# Substitutions in an antibody Fv modelled against V-type ATP synthase subunit F

Target, V-type ATP synthase subunit F: MSDHYKIAVLGDQDSVLGFKALGLDVFPAETVEEGRETLHRLARESYAIVYLTEQLAQGLAPEIARYKDDLTPAIILIPGKSGSLGIGMDNVKKSVERAVGADIL

Starting antibody Fv: VH: EVQLLESGGGLVQPGGSLRLTCATSGFTFSDYIMSWVRQAPGKGLEWVSSYDNGLDIEYYADSVKGRFTISRDNSKSTLSLHMNSLRAEDSALYFCAKLGDPYLPSFAADSWGQGTLVTVSS VL: DIQMTQSPSTLSASVGDRVTITCRASQSVGIFLAWYQQKPGKAPKLLIYTISNLQSGVPSRFSGSGSGTEFTLTISSLQPDDFATYYCQHANPKPSTFGQGTKVEIK

The site centres on hydrophobic strand residues of the target, including Ile49 and Ala74 through Ile78. Around them lie a loop containing Lys68, Asp69 and Leu71, a helix bearing Ser95 and Arg98, and the tail residues Ile104 and Leu105.

All structures and binding outcomes here are computational predictions, and none comes from an assay. Residues are numbered sequentially along each chain, not by an antibody scheme. Each mutant is made from and compared with the working design, the best so far.

1. Problem: For predicted binding, is the light-chain N92H mutant an upgrade or a downgrade?

Solution: Neither; a sideways move. Asn92 in CDR-L3 only grazes target Leu71, whereas histidine packs against it and hydrogen-bonds to its backbone. The added contacts bring no evident benefit here, and the working design is unchanged.

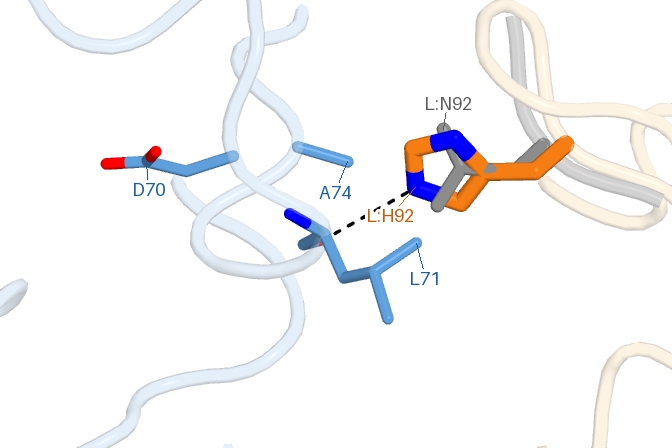
Light-chain N92H near target Asp70, Leu71 and Ala74, with the old side chain gray, the new one orange and target residues blue. These views use one predicted model apiece and draw its polar contacts as dashes; some don't hold up in repeat predictions, and the text doesn't count them.

2. Problem: What is the computed binding outcome of heavy-chain I57P?

Solution: A reduction. Ile57 in CDR-H2 rests against target Lys68, while proline makes no lasting contact. Heavy-chain Asp56 picks up that lysine, but heavy-chain Leu55 leaves target Ile64 and Ile75. Proline's constrained backbone probably reshapes the loop, and the substitution is dropped.

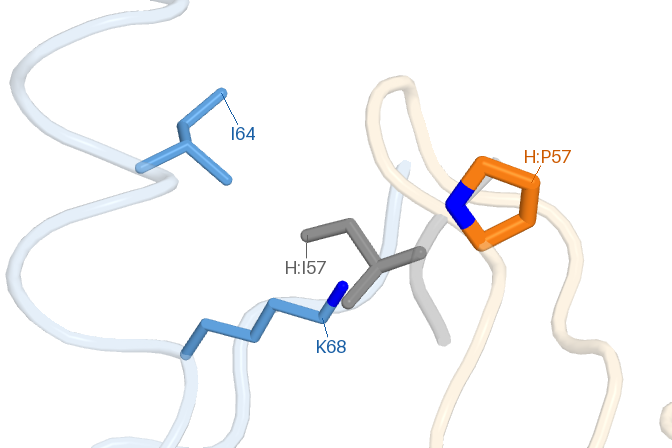
Heavy-chain I57P with target Ile64 and Lys68.

3. Problem: Is the mutant combining light-chain P93Y and P95R predicted to bind more strongly?

Solution: Yes, it appears to. Neither CDR-L3 proline holds a steady contact, but Tyr93 packs on target Ala74 and Arg95 on target Leu71. Light-chain Asn92 also settles against that leucine as light-chain Ile2 leaves it. Longer side chains and a freer backbone may both help, though neither substitution can be credited alone. Both enter the working design.

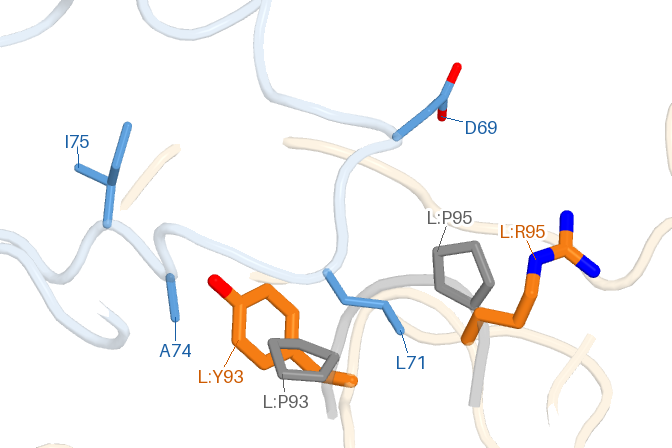
Light-chain P93Y and P95R with target Asp69, Leu71, Ala74 and Ile75.

4. Problem: Is modelled complex formation favoured or disfavoured by light-chain T50S?

Solution: Neither; it is essentially unaffected. Threonine and serine at this CDR-L2 position both lie against target Ile104, so threonine's extra methyl group seems dispensable. Thr50 stays.

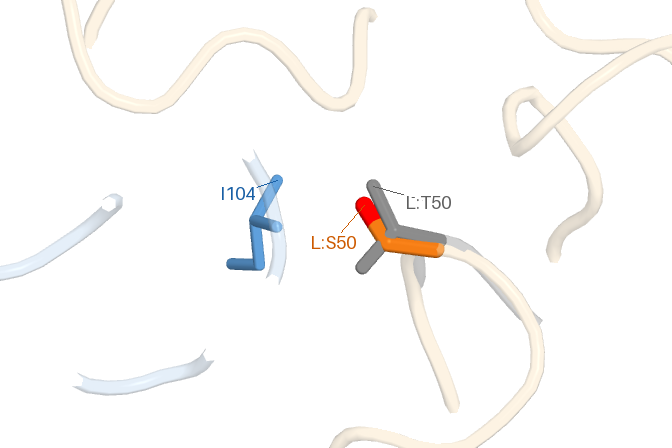
Light-chain T50S beside target Ile104.

5. Problem: With Tyr93 and Arg95 in the light chain, is light-chain N92H a predicted upgrade or downgrade?

Solution: An upgrade. Histidine keeps the packing that Asn92 now has on target Leu71 and adds a hydrogen bond to its backbone. Light-chain Lys94 also gains contact with that leucine. Since the same substitution is neutral in mutant 1, its value likely depends on the altered CDR-L3 around it. His92 joins the working design.

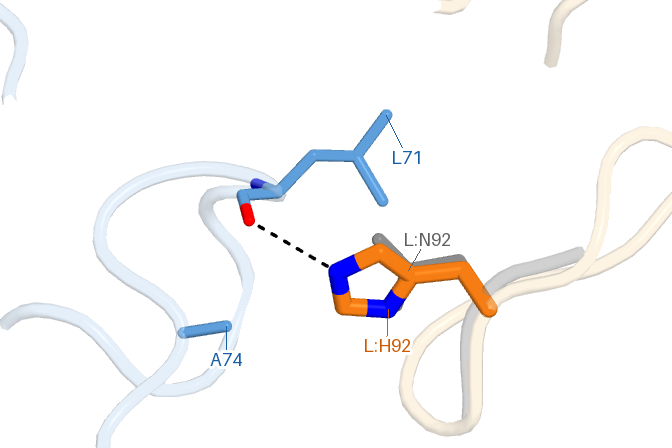
Light-chain N92H with target Leu71 and Ala74.

6. Problem: What does heavy-chain Y59D do to predicted binding?

Solution: It causes a large reduction. Tyr59 in CDR-H2 packs against target Lys68. Aspartate gives up that contact and puts a negative charge near target Asp69, while light-chain Lys94 loses its hydrogen bond to the backbone of target Asp70. Repulsion probably compounds the lost packing, and Tyr59 is kept.

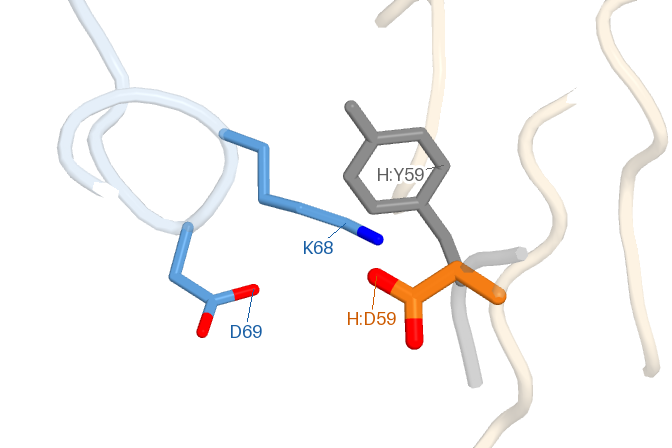
Heavy-chain Y59D near target Lys68 and Asp69.

7. Problem: Is the mutant with heavy-chain L55M and light-chain H92V predicted to bind more strongly?

Solution: No, it appears to bind far more weakly. Methionine in CDR-H2 preserves leucine's contacts with target Ile64, Ile75 and Leu77. Valine, lacking histidine's polar ring, loses the hydrogen bond to target Leu71 and scarcely reaches it. That makes H92V the likelier cause, although the pair is not separated. Neither is kept.

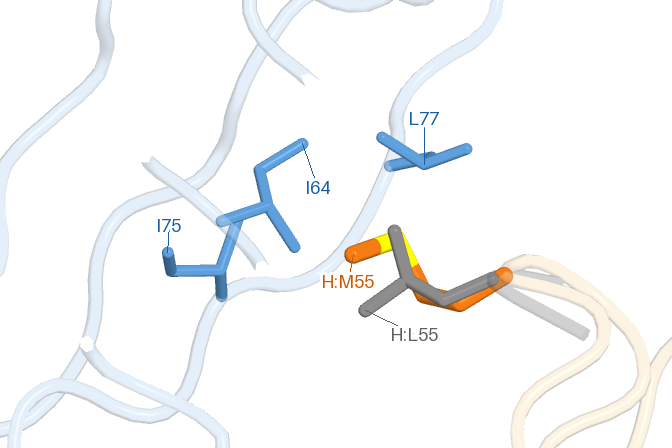
Heavy-chain L55M with target Ile64, Ile75 and Leu77.

8. Problem: Do heavy-chain Y103I and light-chain Y49M together favour or disfavour the modelled complex?

Solution: They disfavour it. Tyr103 in CDR-H3 packs on target Ile76, Ile78 and Val92. The shorter isoleucine keeps the valine but trades the other two for target Tyr51 and Ser95. Light-chain framework position 49 only brushes target Ile104 with either residue. Losing the aromatic ring's reach is a plausible but unisolated explanation, and both substitutions are dropped.

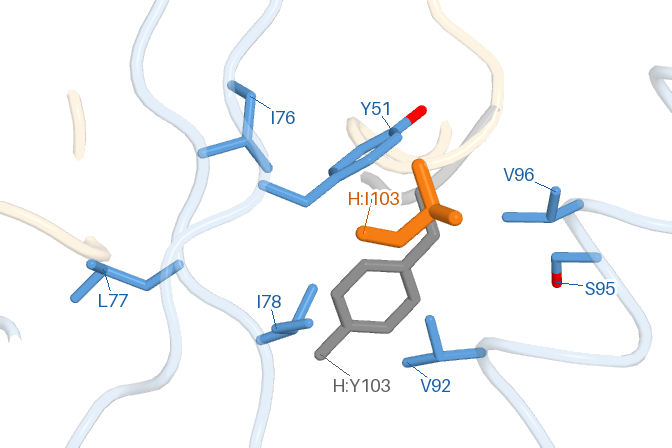
Heavy-chain Y103I among target Tyr51, Ile76, Ile78, Val92 and Ser95.

9. Problem: Is the heavy-chain D52Y mutant an upgrade or a downgrade in computed binding?

Solution: An upgrade. Asp52 in CDR-H2 has no regular partner on the target. Tyrosine packs on target Ile75 and Leu77 and hydrogen-bonds to the backbone of both. A ring tipped with a hydroxyl seems well suited to a strand offering nonpolar side chains and polar backbone groups. Heavy-chain Tyr103 also exchanges target Ile76 for Pro79 and Asn91. Tyr52 is carried forward.

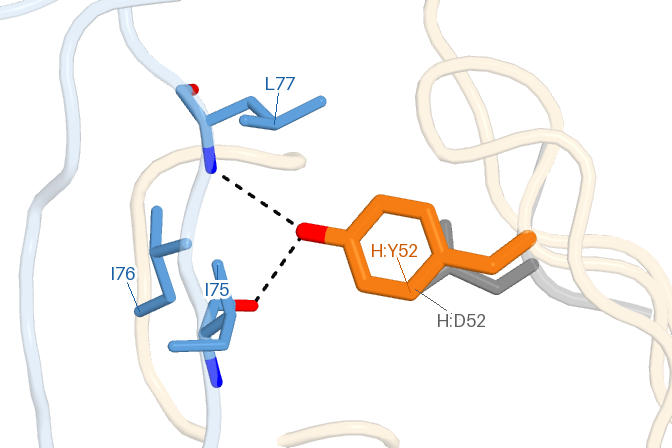
Heavy-chain D52Y beside target Ile75, Ile76 and Leu77.

10. Problem: What is the predicted binding outcome of heavy-chain G54L?

Solution: No meaningful shift. Leucine in CDR-H2 packs on target Leu77, which glycine hardly reaches. However, heavy-chain Tyr52 loses its packing on target Ile75 and Leu77, and heavy-chain Leu55 leaves target Ile64. The gain and losses may cancel. Gly54 stays.

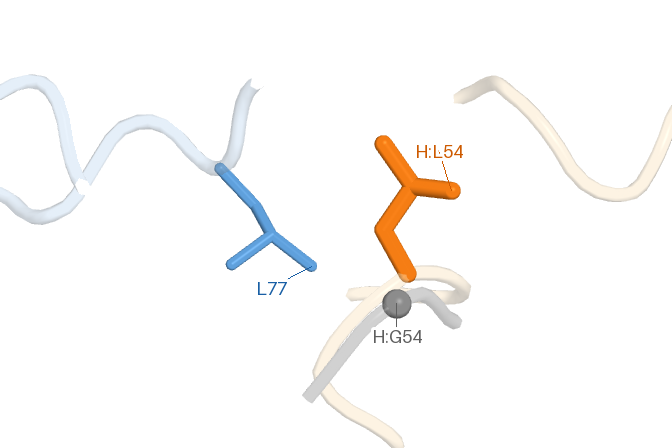
Heavy-chain G54L beside target Leu77.

11. Problem: Is the heavy-chain N53Q mutant predicted to bind more strongly?

Solution: No, it appears comparable. Neither amide at this CDR-H2 position engages the target steadily. Heavy-chain Tyr52 again loses packing but keeps its hydrogen bonds, which hints that those bonds matter more. The working design is unchanged.

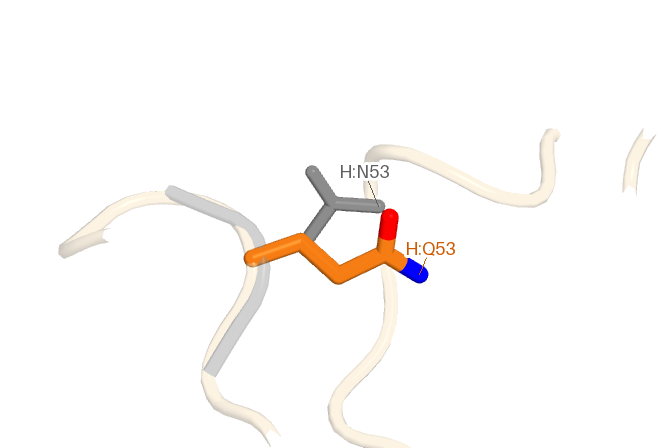
Heavy-chain N53Q, with no target residue close enough to draw.

12. Problem: Is complex formation predicted to be favoured or disfavoured by heavy-chain L55E?

Solution: Disfavoured. Leu55 covers target Ile64, Ile75 and Leu77, while glutamate retains only Ile64. Heavy-chain Tyr52 also loses its hydrogen bond to target Ile75. A carboxylate is probably a poor match for this hydrophobic patch, and Leu55 remains.

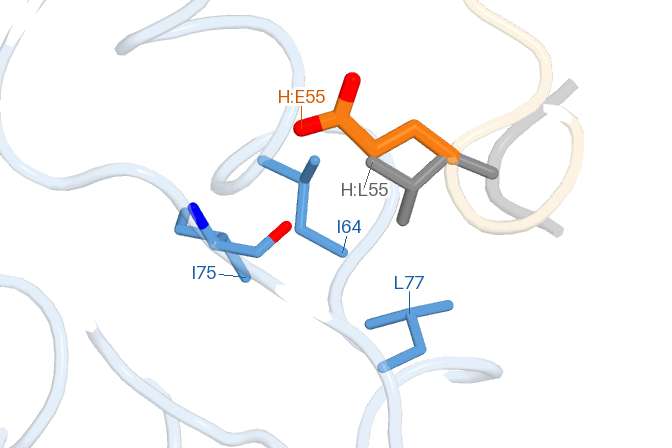
Heavy-chain L55E with target Ile64, Ile75 and Leu77.

13. Problem: For modelled binding, is the light-chain G30V mutant an upgrade or a downgrade?

Solution: Neither; a sideways move. Gly30 in CDR-L1 makes no consistent contact, whereas valine packs on target Tyr5. This spot at the rim of the site seems to offer little, so glycine is retained.

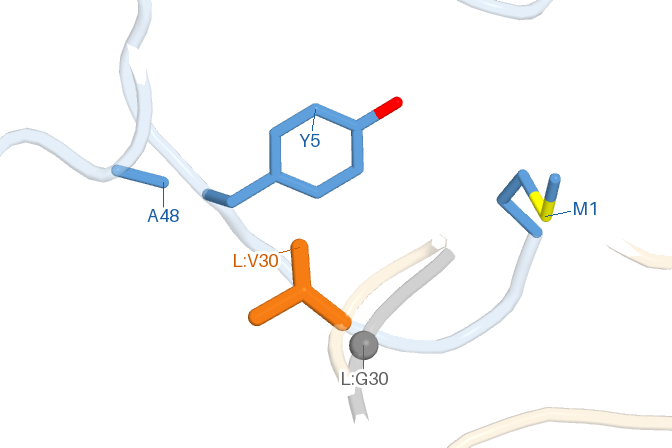
Light-chain G30V near target Met1, Tyr5 and Ala48.

14. Problem: What is the computed binding outcome of heavy-chain G54L together with light-chain G30L?

Solution: No meaningful shift. Heavy-chain Leu54 again packs on target Leu77 while heavy-chain Tyr52 loses packing. Light-chain Leu30 merely skims target Tyr5, Ala48 and Thr72. Both glycine positions appear to tolerate bulk without profiting from it, and neither substitution is kept.

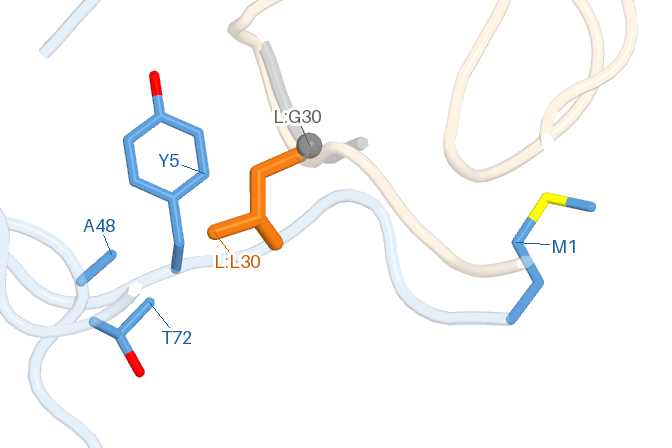
Light-chain G30L near target Met1, Tyr5, Ala48 and Thr72.

15. Problem: Is the heavy-chain D101W mutant predicted to bind more strongly?

Solution: No, it appears to bind more weakly. Asp101 in CDR-H3 forms a salt bridge with target Arg98 and a hydrogen bond with target Ser95. Tryptophan loses both and only grazes the arginine, while heavy-chain Pro105 slips off target Ile76 and Leu105. This polar part of the helix seems to need charge more than bulk. Asp101 stays.

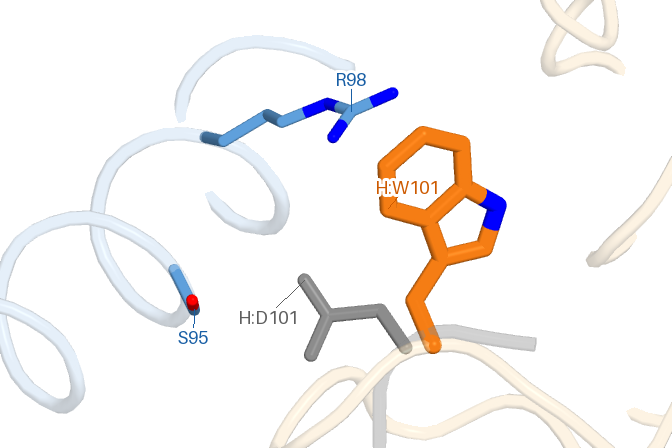
Heavy-chain D101W with target Ser95 and Arg98.

16. Problem: Does light-chain I51L favour or disfavour the predicted complex?

Solution: Neither; formation is essentially unaffected. Neither isomer at this CDR-L2 position stays in contact with the target, which fits the neutral result. The substitution is not adopted.

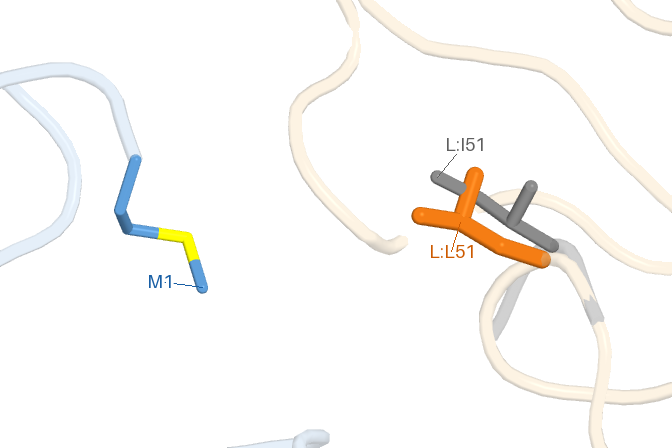
Light-chain I51L near target Met1.

17. Problem: Is the mutant with heavy-chain P105L and light-chain H90Y a predicted upgrade or downgrade?

Solution: A downgrade. Pro105 in CDR-H3 nestles among target Ile49, Ile76, Ile104 and Leu105. Leucine keeps only Ile49, shifting toward target Tyr51 and Ala99, and heavy-chain Asp101 loses both polar contacts. In CDR-L3, Tyr90 barely reaches target Leu71, on which His90 packs. Proline may hold CDR-H3 in shape, but either substitution could be responsible, and both are dropped.

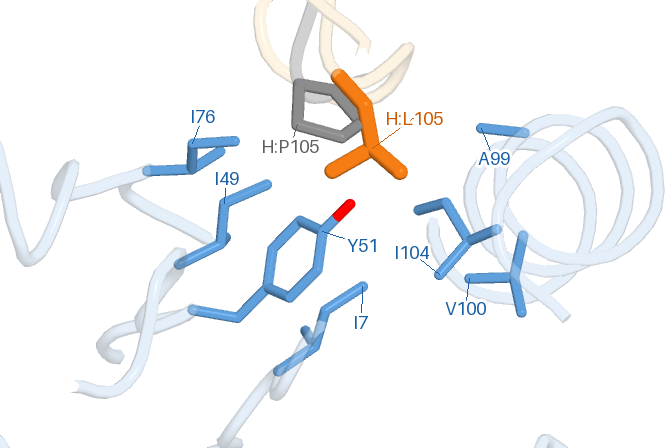
Heavy-chain P105L among target Ile49, Tyr51, Ile76, Ala99 and Ile104.

18. Problem: What is the modelled binding outcome of heavy-chain Y103R?

Solution: A reduction. Tyr103 packs on target Ile78, Pro79, Asn91 and Val92. Arginine instead contacts target Leu85, Ile87 and Ser95 and hydrogen-bonds to the backbone of target Leu77, a bond that heavy-chain Tyr52 loses. As with isoleucine in mutant 8, the replacement seems unable to reproduce the ring's fit. Tyr103 stays.

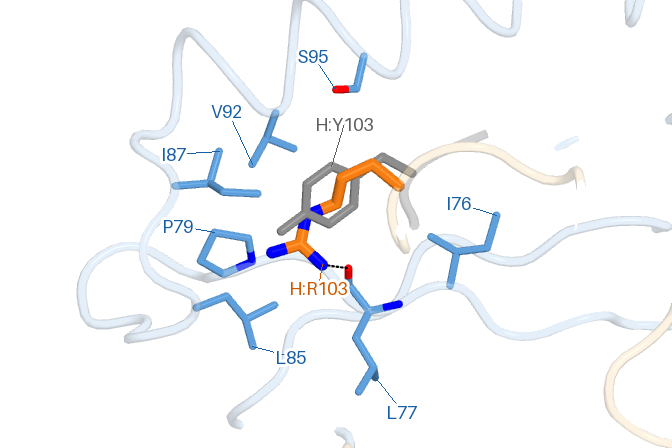
Heavy-chain Y103R among target Leu77, Pro79, Leu85, Ile87, Val92 and Ser95.

The best design overall is mutant 9, carrying heavy-chain D52Y and light-chain N92H, P93Y and P95R. It is predicted to bind far better than the starting design, and its interface is modelled with confidence.

Final design: VH: EVQLLESGGGLVQPGGSLRLTCATSGFTFSDYIMSWVRQAPGKGLEWVSSYYNGLDIEYYADSVKGRFTISRDNSKSTLSLHMNSLRAEDSALYFCAKLGDPYLPSFAADSWGQGTLVTVSS VL: DIQMTQSPSTLSASVGDRVTITCRASQSVGIFLAWYQQKPGKAPKLLIYTISNLQSGVPSRFSGSGSGTEFTLTISSLQPDDFATYYCQHAHYKRSTFGQGTKVEIK

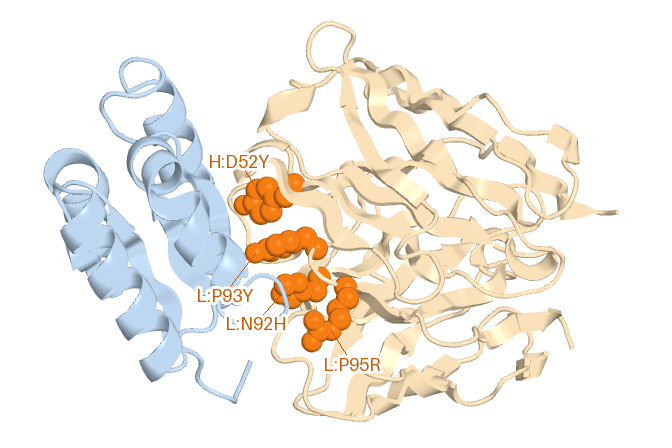
The final complex, with the target pale blue, the binder pale orange and the side chains that differ from the start shown as orange spheres.

On the target's Ala74 to Ile78 strand, the predictions favour nonpolar packing combined with hydrogen bonds to the backbone. Heavy-chain Tyr52 and light-chain Tyr93 supply both in the final model. Around them, the heavy chain appears to need a hydrophobic residue at 55, an aromatic ring at 103 and probably the compact proline at 105. At target Ser95 and Arg98, the models prefer the carboxylate of heavy-chain Asp101.

Along the target's Lys68 to Leu71 loop, they favour packing from heavy-chain Ile57 and Tyr59, with backbone hydrogen bonds from light-chain His92, Lys94 and Arg95. His92 helps only once its neighbours have changed.

The predictions argue against an acid near target Asp69, charge at heavy-chain 55 or 103, and proline at heavy-chain 57. Added bulk at heavy-chain 54 or light-chain 30 brings no computed gain, nor do conservative substitutions at heavy-chain 53 or light-chain 50 and 51.